Q: A lone tryptophan lies in a strand at this site, with tyrosines on a nearby helix. The target is a DUF4440 domain-containing protein from Parafilimonas, possibly just one domain of it.

Target sequence: MKIVHASLILLLFTACSSPDKNTSAAIATNTDEAAIKQAVDNAYKSLGFSAGTQPAFDSIQYAFIPQAQLINFIADTAQILSIGDFVKAYKNYVETSKVQSFSEEEIYGRTDQYGKIAQRISSYKTYINRTDMPAERGVNSFQLIKTKDGWKVSSIIWDIESKNLPIPRTYLLQ

Starting 75-residue minibinder: EDDDSAILSRLLDAIRRALDDGDDGDGDPFEDDDDRERFRLRAKRALAFFYTFYAKKGGDSKLIKEVKEVLERLQ

A model of the two together, with the target as the first chain:
Amino acid sequence: MKIVHASLILLLFTACSSPDKNTSAAIATNTDEAAIKQAVDNAYKSLGFSAGTQPAFDSIQYAFIPQAQLINFIADTAQILSIGDFVKAYKNYVETSKVQSFSEEEIYGRTDQYGKIAQRISSYKTYINRTDMPAERGVNSFQLIKTKDGWKVSSIIWDIESKNLPIPRTYLLQ
Amino acid sequence: EDDDSAILSRLLDAIRRALDDGDDGDGDPFEDDDDRERFRLRAKRALAFFYTFYAKKGGDSKLIKEVKEVLERLQ
Repeated sequence: MKIVHASLILLLFTACSSPDKNTSAAIATNTDEAAIKQAVDNAYKSLGFSAGTQPAFDSIQYAFIPQAQLINFIADTAQILSIGDFVKAYKNYVETSKVQSFSEEEIYGRTDQYGKIAQRISSYKTYINRTDMPAERGVNSFQLIKTKDGWKVSSIIWDIESKNLPIPRTYLLQ
Repeated sequence: EDDDSAILSRLLDAIRRALDDGDDGDGDPFEDDDDRERFRLRAKRALAFFYTFYAKKGGDSKLIKEVKEVLERLQ
């Protein structure tokens, strides 16, 4: 008879006949951090292409919700782009600058999560046309939302390392 | 206040200033050829990202021409 009472509790916490659902929910919280990092990694990888190939421009959007905003700074002024406009700008850059290869990857990131929302501060490095030296490092501020299709990026704001804006050590390790 | 022409003009001025500084004698903005290359790559990207939407909105034809001239210098 604990099954009926435990089943009601298990719809809120865990299923009947074991404590597994509460334990599974706690373990799922740890699994969510890995899934959140994977969503960020997917966003970085979506821009990448090897020499002799083309970027998968039409696939970039799948790391994002359709309403996503991507924000960077040009001449100290925020440029706010939809995901569609970001893809247009990226395509124009690759084509007009004759970019031969591109890869971007996280150096280090920290996630904060509460239910269906998350943020990740993610330092990154970007390789353009060569793999032996980064063209750029910087920091992305990711906002993410848990959807029925998994974690998706809802916004990115980033700024770029310079002599006057070094990346703090706490964003580079641990 | 910060209309797109003013922003683009500031971006072009910053890029030109870095490209022109080579004969000041005490202020080469680049540590080495790799640093110069990284600057070129980032400058091209910033121009491409801003320019993509600037010309389509009927932007200032003089600034559009200047973008093309600066991009040629960044080759």

How does it sit?

A: Its second helix makes most of the contacts, while the first touches a target loop. All structures and binding outcomes here are computed, not measured. Each step applies swaps to the reference, the best binder so far.

Q: Is p.Asp34Phe + p.Arg38Tyr + p.Phe49Glu an improvement over the starting design?

A: No, a large predicted step backward, with no reliable pose. Binder Phe49 normally nestles among target Leu81, Phe86, Ala89, Tyr90 and Tyr93, where burying a charge is probably costly. Removing Asp34's salt bridge to target Arg130, or replacing Arg38 against target Ala135, may also contribute.

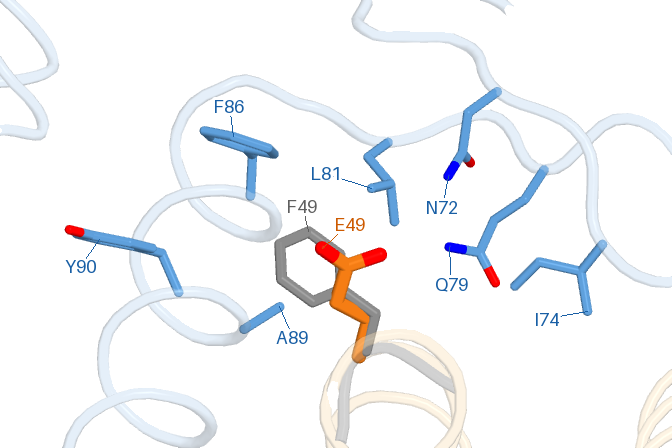
Close-up of p.Phe49Glu near target Leu81 and Phe86, with the old side chain gray, the new one orange and target residues blue. Each close-up shows one of several predicted models, with close polar atoms joined by dashes; the text goes by what most predictions agree on, which may be fewer bonds.

Q: Will the target be bound less tightly after p.Ala14Lys + p.Lys44Gln + p.Phe50Tyr?

A: No, more tightly, by prediction. Lys14, on the first helix, forms a salt bridge with target Asp76 where alanine had no steady contact. Tyr50 meets target Ala75 and Gln79 rather than Ile74, and Gln44 still rests on target Ser97. The charge pair plausibly helps, though no swap is isolated. This becomes the reference.

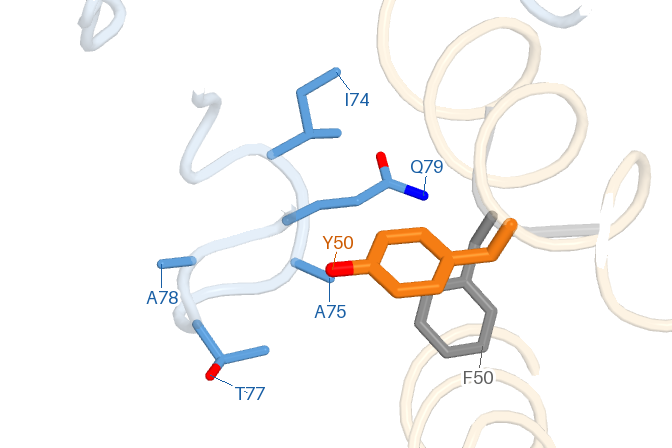
The swap p.Phe50Tyr beside target Ile74, Ala75 and Gln79.

Q: Quick check on p.Ile7Arg + p.Glu31Arg + p.Phe49Tyr: gain, loss, or wash?

A: A large predicted loss. Tyr49 loses contact with target Leu81, and its hydroxyl may suit the greasy pocket poorly. Arg31, in a binder loop, forfeits the salt bridge to target Lys163. Arg7 trades packing on target Thr77 for a hydrogen bond to Ala78's backbone.

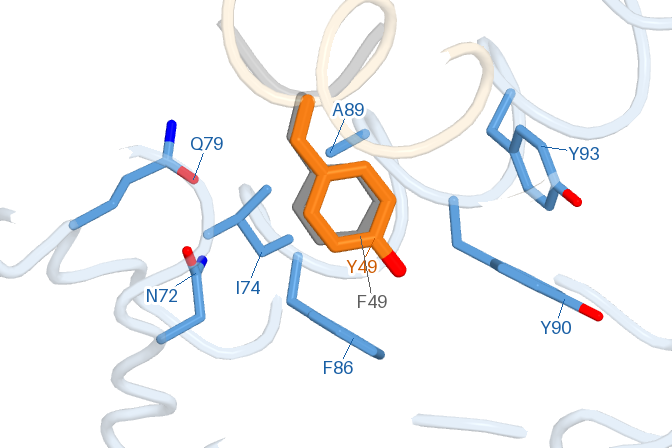
The swap p.Phe49Tyr among target Ile74, Phe86 and Ala89.

Q: Would p.Gln44Pro + p.Phe49Leu + p.Phe53Arg + p.Lys56Tyr bind any differently?

A: Essentially no differently in the model, so the reference stays. Leu49 keeps target Phe86 and reaches Trp158, suggesting the pocket accepts another nonpolar shape. Arg53 exchanges hydrophobic packing for a salt bridge to target Asp85. Pro44 shifts to target Tyr93, and Tyr56 removes a positive charge beside target Lys88. Gains and losses may cancel.

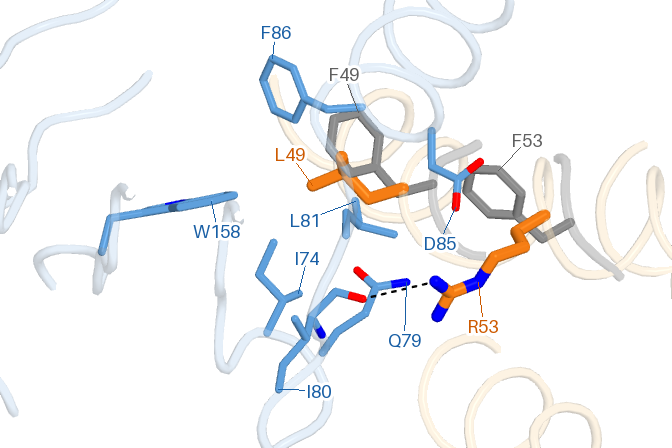
The swaps p.Phe49Leu and p.Phe53Arg near target Asp85, Phe86 and Trp158.

Q: Would p.Lys14Arg + p.Asp34Gly + p.Tyr50Phe + p.Lys56Asp be worth keeping?

A: Not especially; predicted binding barely changes. Arg14 preserves the bridge to target Asp76, and Phe50 keeps tyrosine's contacts, so the hydroxyl seems dispensable. Asp56 pairs with target Lys88, perhaps offsetting Gly34's loss of target Arg130 and Met133.

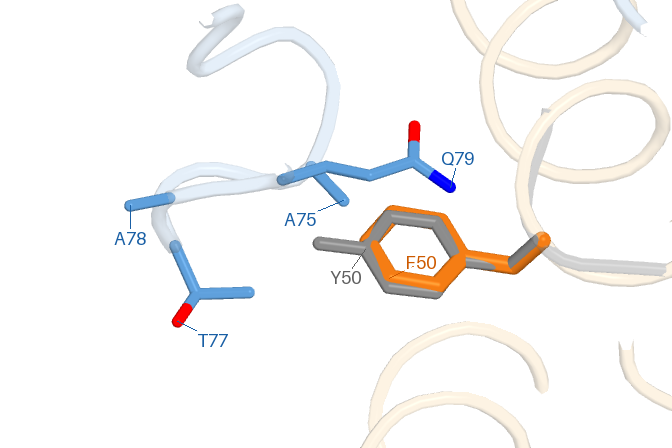
The swap p.Tyr50Phe beside target Ala75 and Gln79.

Q: Judge p.Lys14Glu + p.Arg42Lys + p.Ala48Arg + p.Phe49Tyr: does binding drop?

A: Yes, predicted binding drops steeply. Glu14 faces target Asp76 with like charge, Lys42 loses arginine's hydrogen bond to target Ile74's backbone, and Tyr49 again loses target Leu81. Arg48 gains a hydrogen bond to target Thr96, apparently too little to compensate.

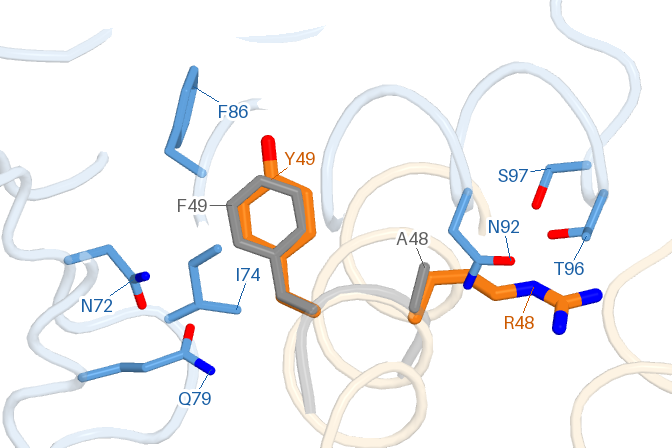
The swaps p.Phe49Tyr and p.Ala48Arg near target Phe86 and Thr96.

Q: Is p.Leu41Gln + p.Arg42Gln + p.Arg45Ile + p.Lys56Glu an improvement?

A: Yes, a predicted improvement, and the new reference. Glu56 turns repulsion from target Lys88 into a salt bridge. Gln41 keeps target Ile128 and adds Ala135, whose backbone now hydrogen-bonds to Gln42. Ile45 offers target Tyr93 a nonpolar surface but gives up the bridge to Glu136. The credit stays with the group.

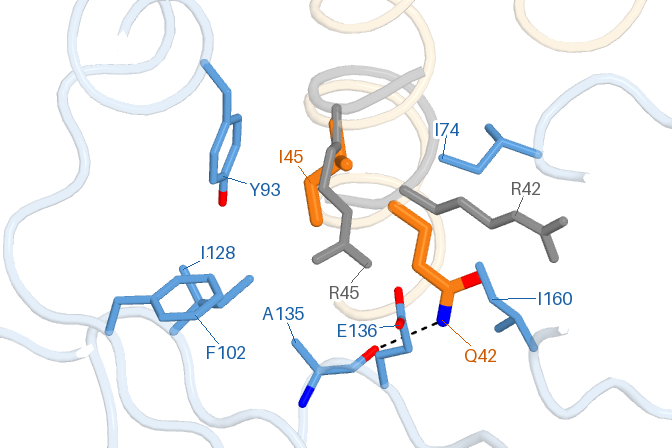
The swaps p.Arg45Ile and p.Arg42Gln near target Tyr93, Ala135 and Glu136.

Q: Will the target be held less tightly after p.Glu1Met + p.Asp23Ala + p.Gln75Asn?

A: No, about equally tightly, by prediction. Binder positions 1 and 23 have no lasting target contact before or after. The binder's last residue merely goes from brushing target Lys98 to brushing Thr96 and Ser97.

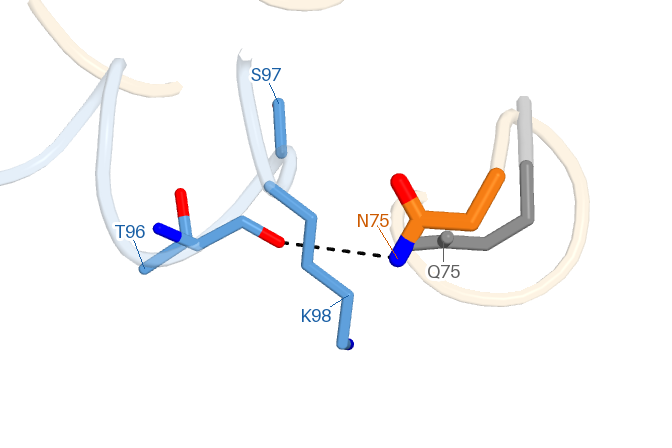
The swap p.Gln75Asn near target Thr96, Ser97 and Lys98.

Q: And p.Ser5Asp + p.Ala48Val + p.Lys65Arg: gain, loss, or wash?

A: A predicted wash. Binder positions 5 and 65 lie off the interface. Val48 adds target Asn92 and Thr96 to alanine's contact with Tyr93, but neighboring binder residues lose some packing, which may cancel the benefit.

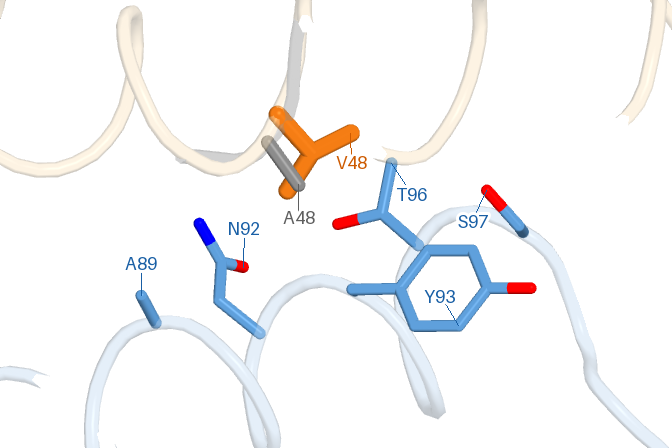
The swap p.Ala48Val beside target Asn92, Tyr93 and Thr96.

Q: Would p.Gln44Arg + p.Tyr51Leu + p.Glu56Leu change binding?

A: Yes, it is predicted to be weaker. Arg44 keeps glutamine's contacts with target Tyr93 and Ser97, and Leu51 loses only a glancing touch on target Asn92. The likelier cost is Leu56, which cannot pair with target Lys88.

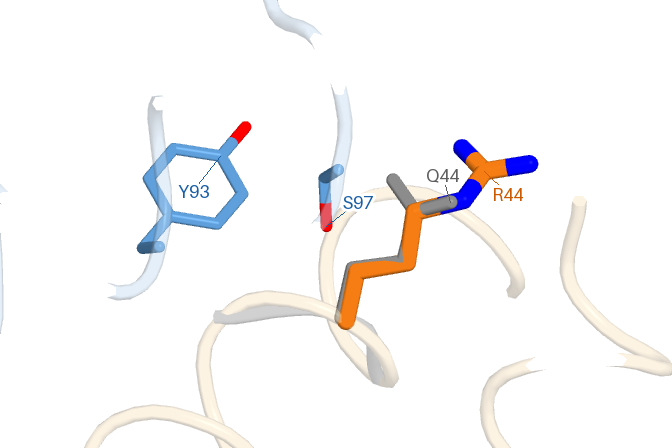
The swap p.Gln44Arg beside target Tyr93 and Ser97.

Q: If p.Arg38Asp + p.Gln44Met + p.Glu56Lys were adopted, would it be worth keeping?

A: No, predicted binding declines sharply, and no dependable pose emerges. The swaps replace residues touching target Ala135, Tyr93 and Lys88. Lys56 presumably restores repulsion, but earlier references tolerate it, so shortening Arg38 and reversing its charge is also suspect.

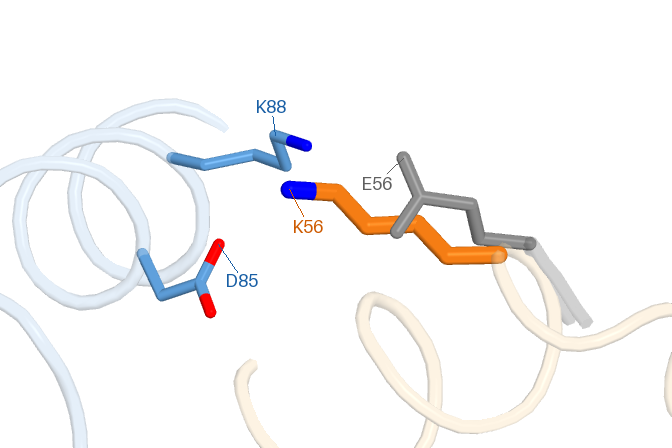
The swap p.Glu56Lys near target Asp85 and Lys88, with the variant laid onto the earlier design's pose.

Q: Judge p.Lys14Asn + p.Glu37Lys + p.Arg38Glu: does binding fall?

A: Yes, heavily in the prediction, again without a trustworthy pose. Asn14 lacks the charge to pair with target Asp76, and the other swaps reverse charges that lay against target Met133 and Ala135. Every replacement of Arg38 so far accompanies an uncertain pose, hinting that it matters, though it never changes alone.

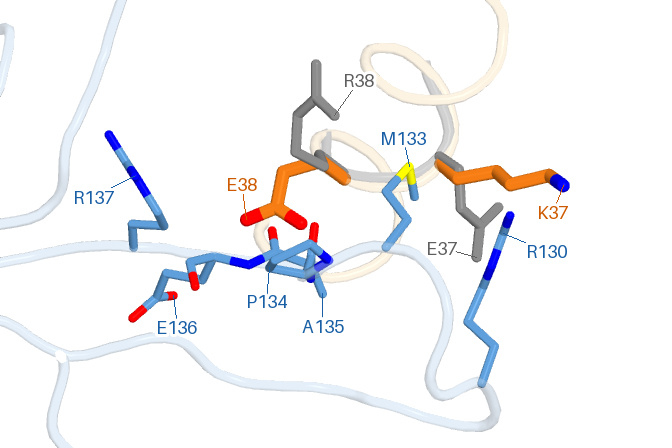
The swaps p.Arg38Glu and p.Glu37Lys near target Met133, Ala135 and Glu136, with the variant laid onto the earlier design's pose.

Q: Does p.Gln41Arg + p.Gln42Met + p.Tyr50Met + p.Glu56Arg improve on the reference?

A: No, it is a large predicted setback, despite new salt bridges from Arg41 to target Glu136 and Arg56 to target Asp85. Arg56 also puts like charge beside target Lys88. Met42 touches target Ile160 but loses the hydrogen bond to Ala135, while Met50 keeps tyrosine's partners. Binder contacts with target Met133 vanish too, suggesting a poorer fit along that loop.

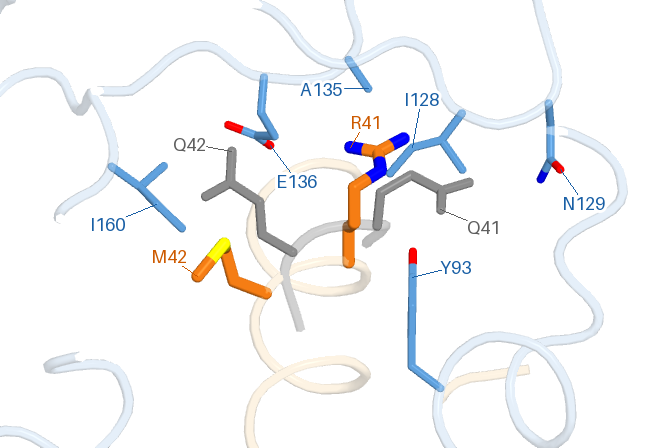
The swaps p.Gln41Arg and p.Gln42Met near target Ala135, Glu136 and Ile160.

Q: Will binding be less tight after p.Asp34Leu + p.Gln42Asn + p.Tyr50Met + p.Glu56Thr?

A: Yes, less tight in the model. Asn42 seems too short to hydrogen-bond to target Ala135, and Thr56 loses the bridge to target Lys88. Leu34 still touches target Met133, and Met50 still touches target Ala75 and Gln79, so the lost polar contacts are the more visible explanation.

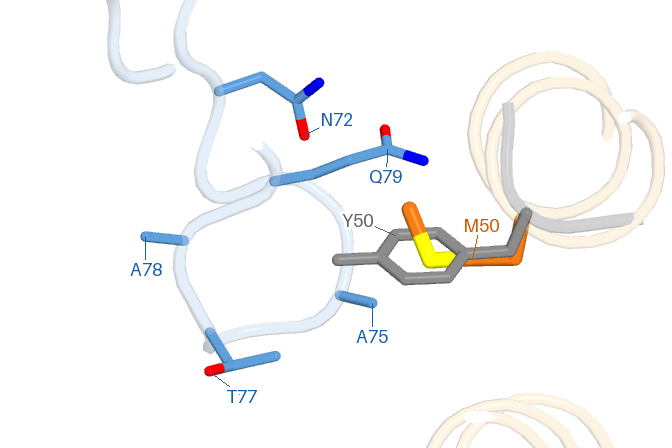
The swap p.Tyr50Met beside target Ala75 and Gln79.

Q: What about p.Glu37Val + p.Gln44Asn + p.Tyr50Ser: gain, loss, or wash?

A: A predicted loss. Val37 keeps target Met133, but Asn44 only grazes target Tyr93 and Ser97. Ser50 leaves target Ala75 and Gln79 for Ile74, which binder Phe49 no longer touches. The smaller side chains probably fill the interface less well.

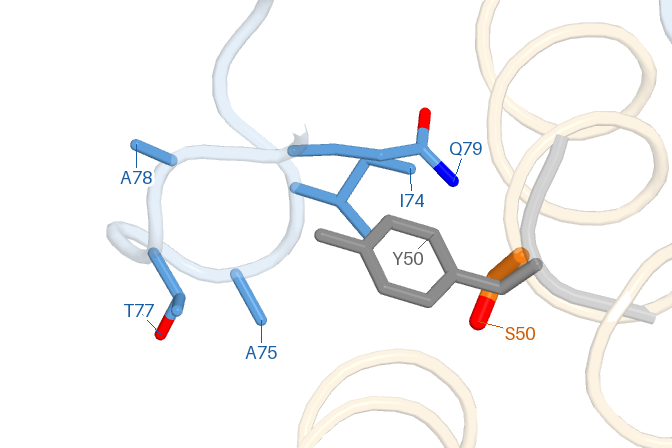
The swap p.Tyr50Ser near target Ile74, Ala75 and Gln79.

Q: Which design comes out best?

A: The one carrying p.Ala14Lys + p.Leu41Gln + p.Arg42Gln + p.Lys44Gln + p.Arg45Ile + p.Phe50Tyr + p.Lys56Glu. It is predicted to bind better than the start, with a confidently modelled interface.

Final sequence: EDDDSAILSRLLDKIRRALDDGDDGDGDPFEDDDDRERFRQQAQIALAFYYTFYAEKGGDSKLIKEVKEVLERLQ

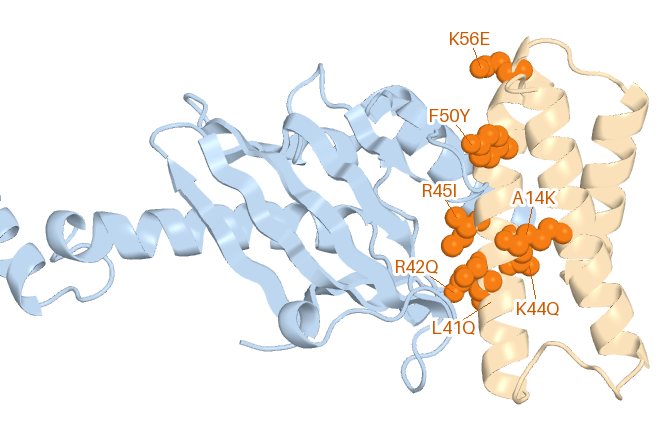
The whole final complex, with the target pale blue, the binder pale orange and side chains that differ from the start as orange spheres.

Q: What does this target want from a binder?

A: The predictions favor a nonpolar center: binder Phe49 among target Ile74, Leu81, Phe86 and Ala89, with Phe53 alongside, Ile45 against target Tyr93, and an aromatic ring at binder position 50. Around it, they favor a positive residue at 14 facing target Asp76, glutamate at 56 facing target Lys88, and Arg38, Gln41 and Gln42 at target Ala135, with Gln42 reaching its backbone.

They disfavor glutamate or tyrosine at 49, acids at 14 or 38, positive charge at 56, and shortened side chains at 42, 44 or 50. Because swaps always come in groups, each preference remains an inference.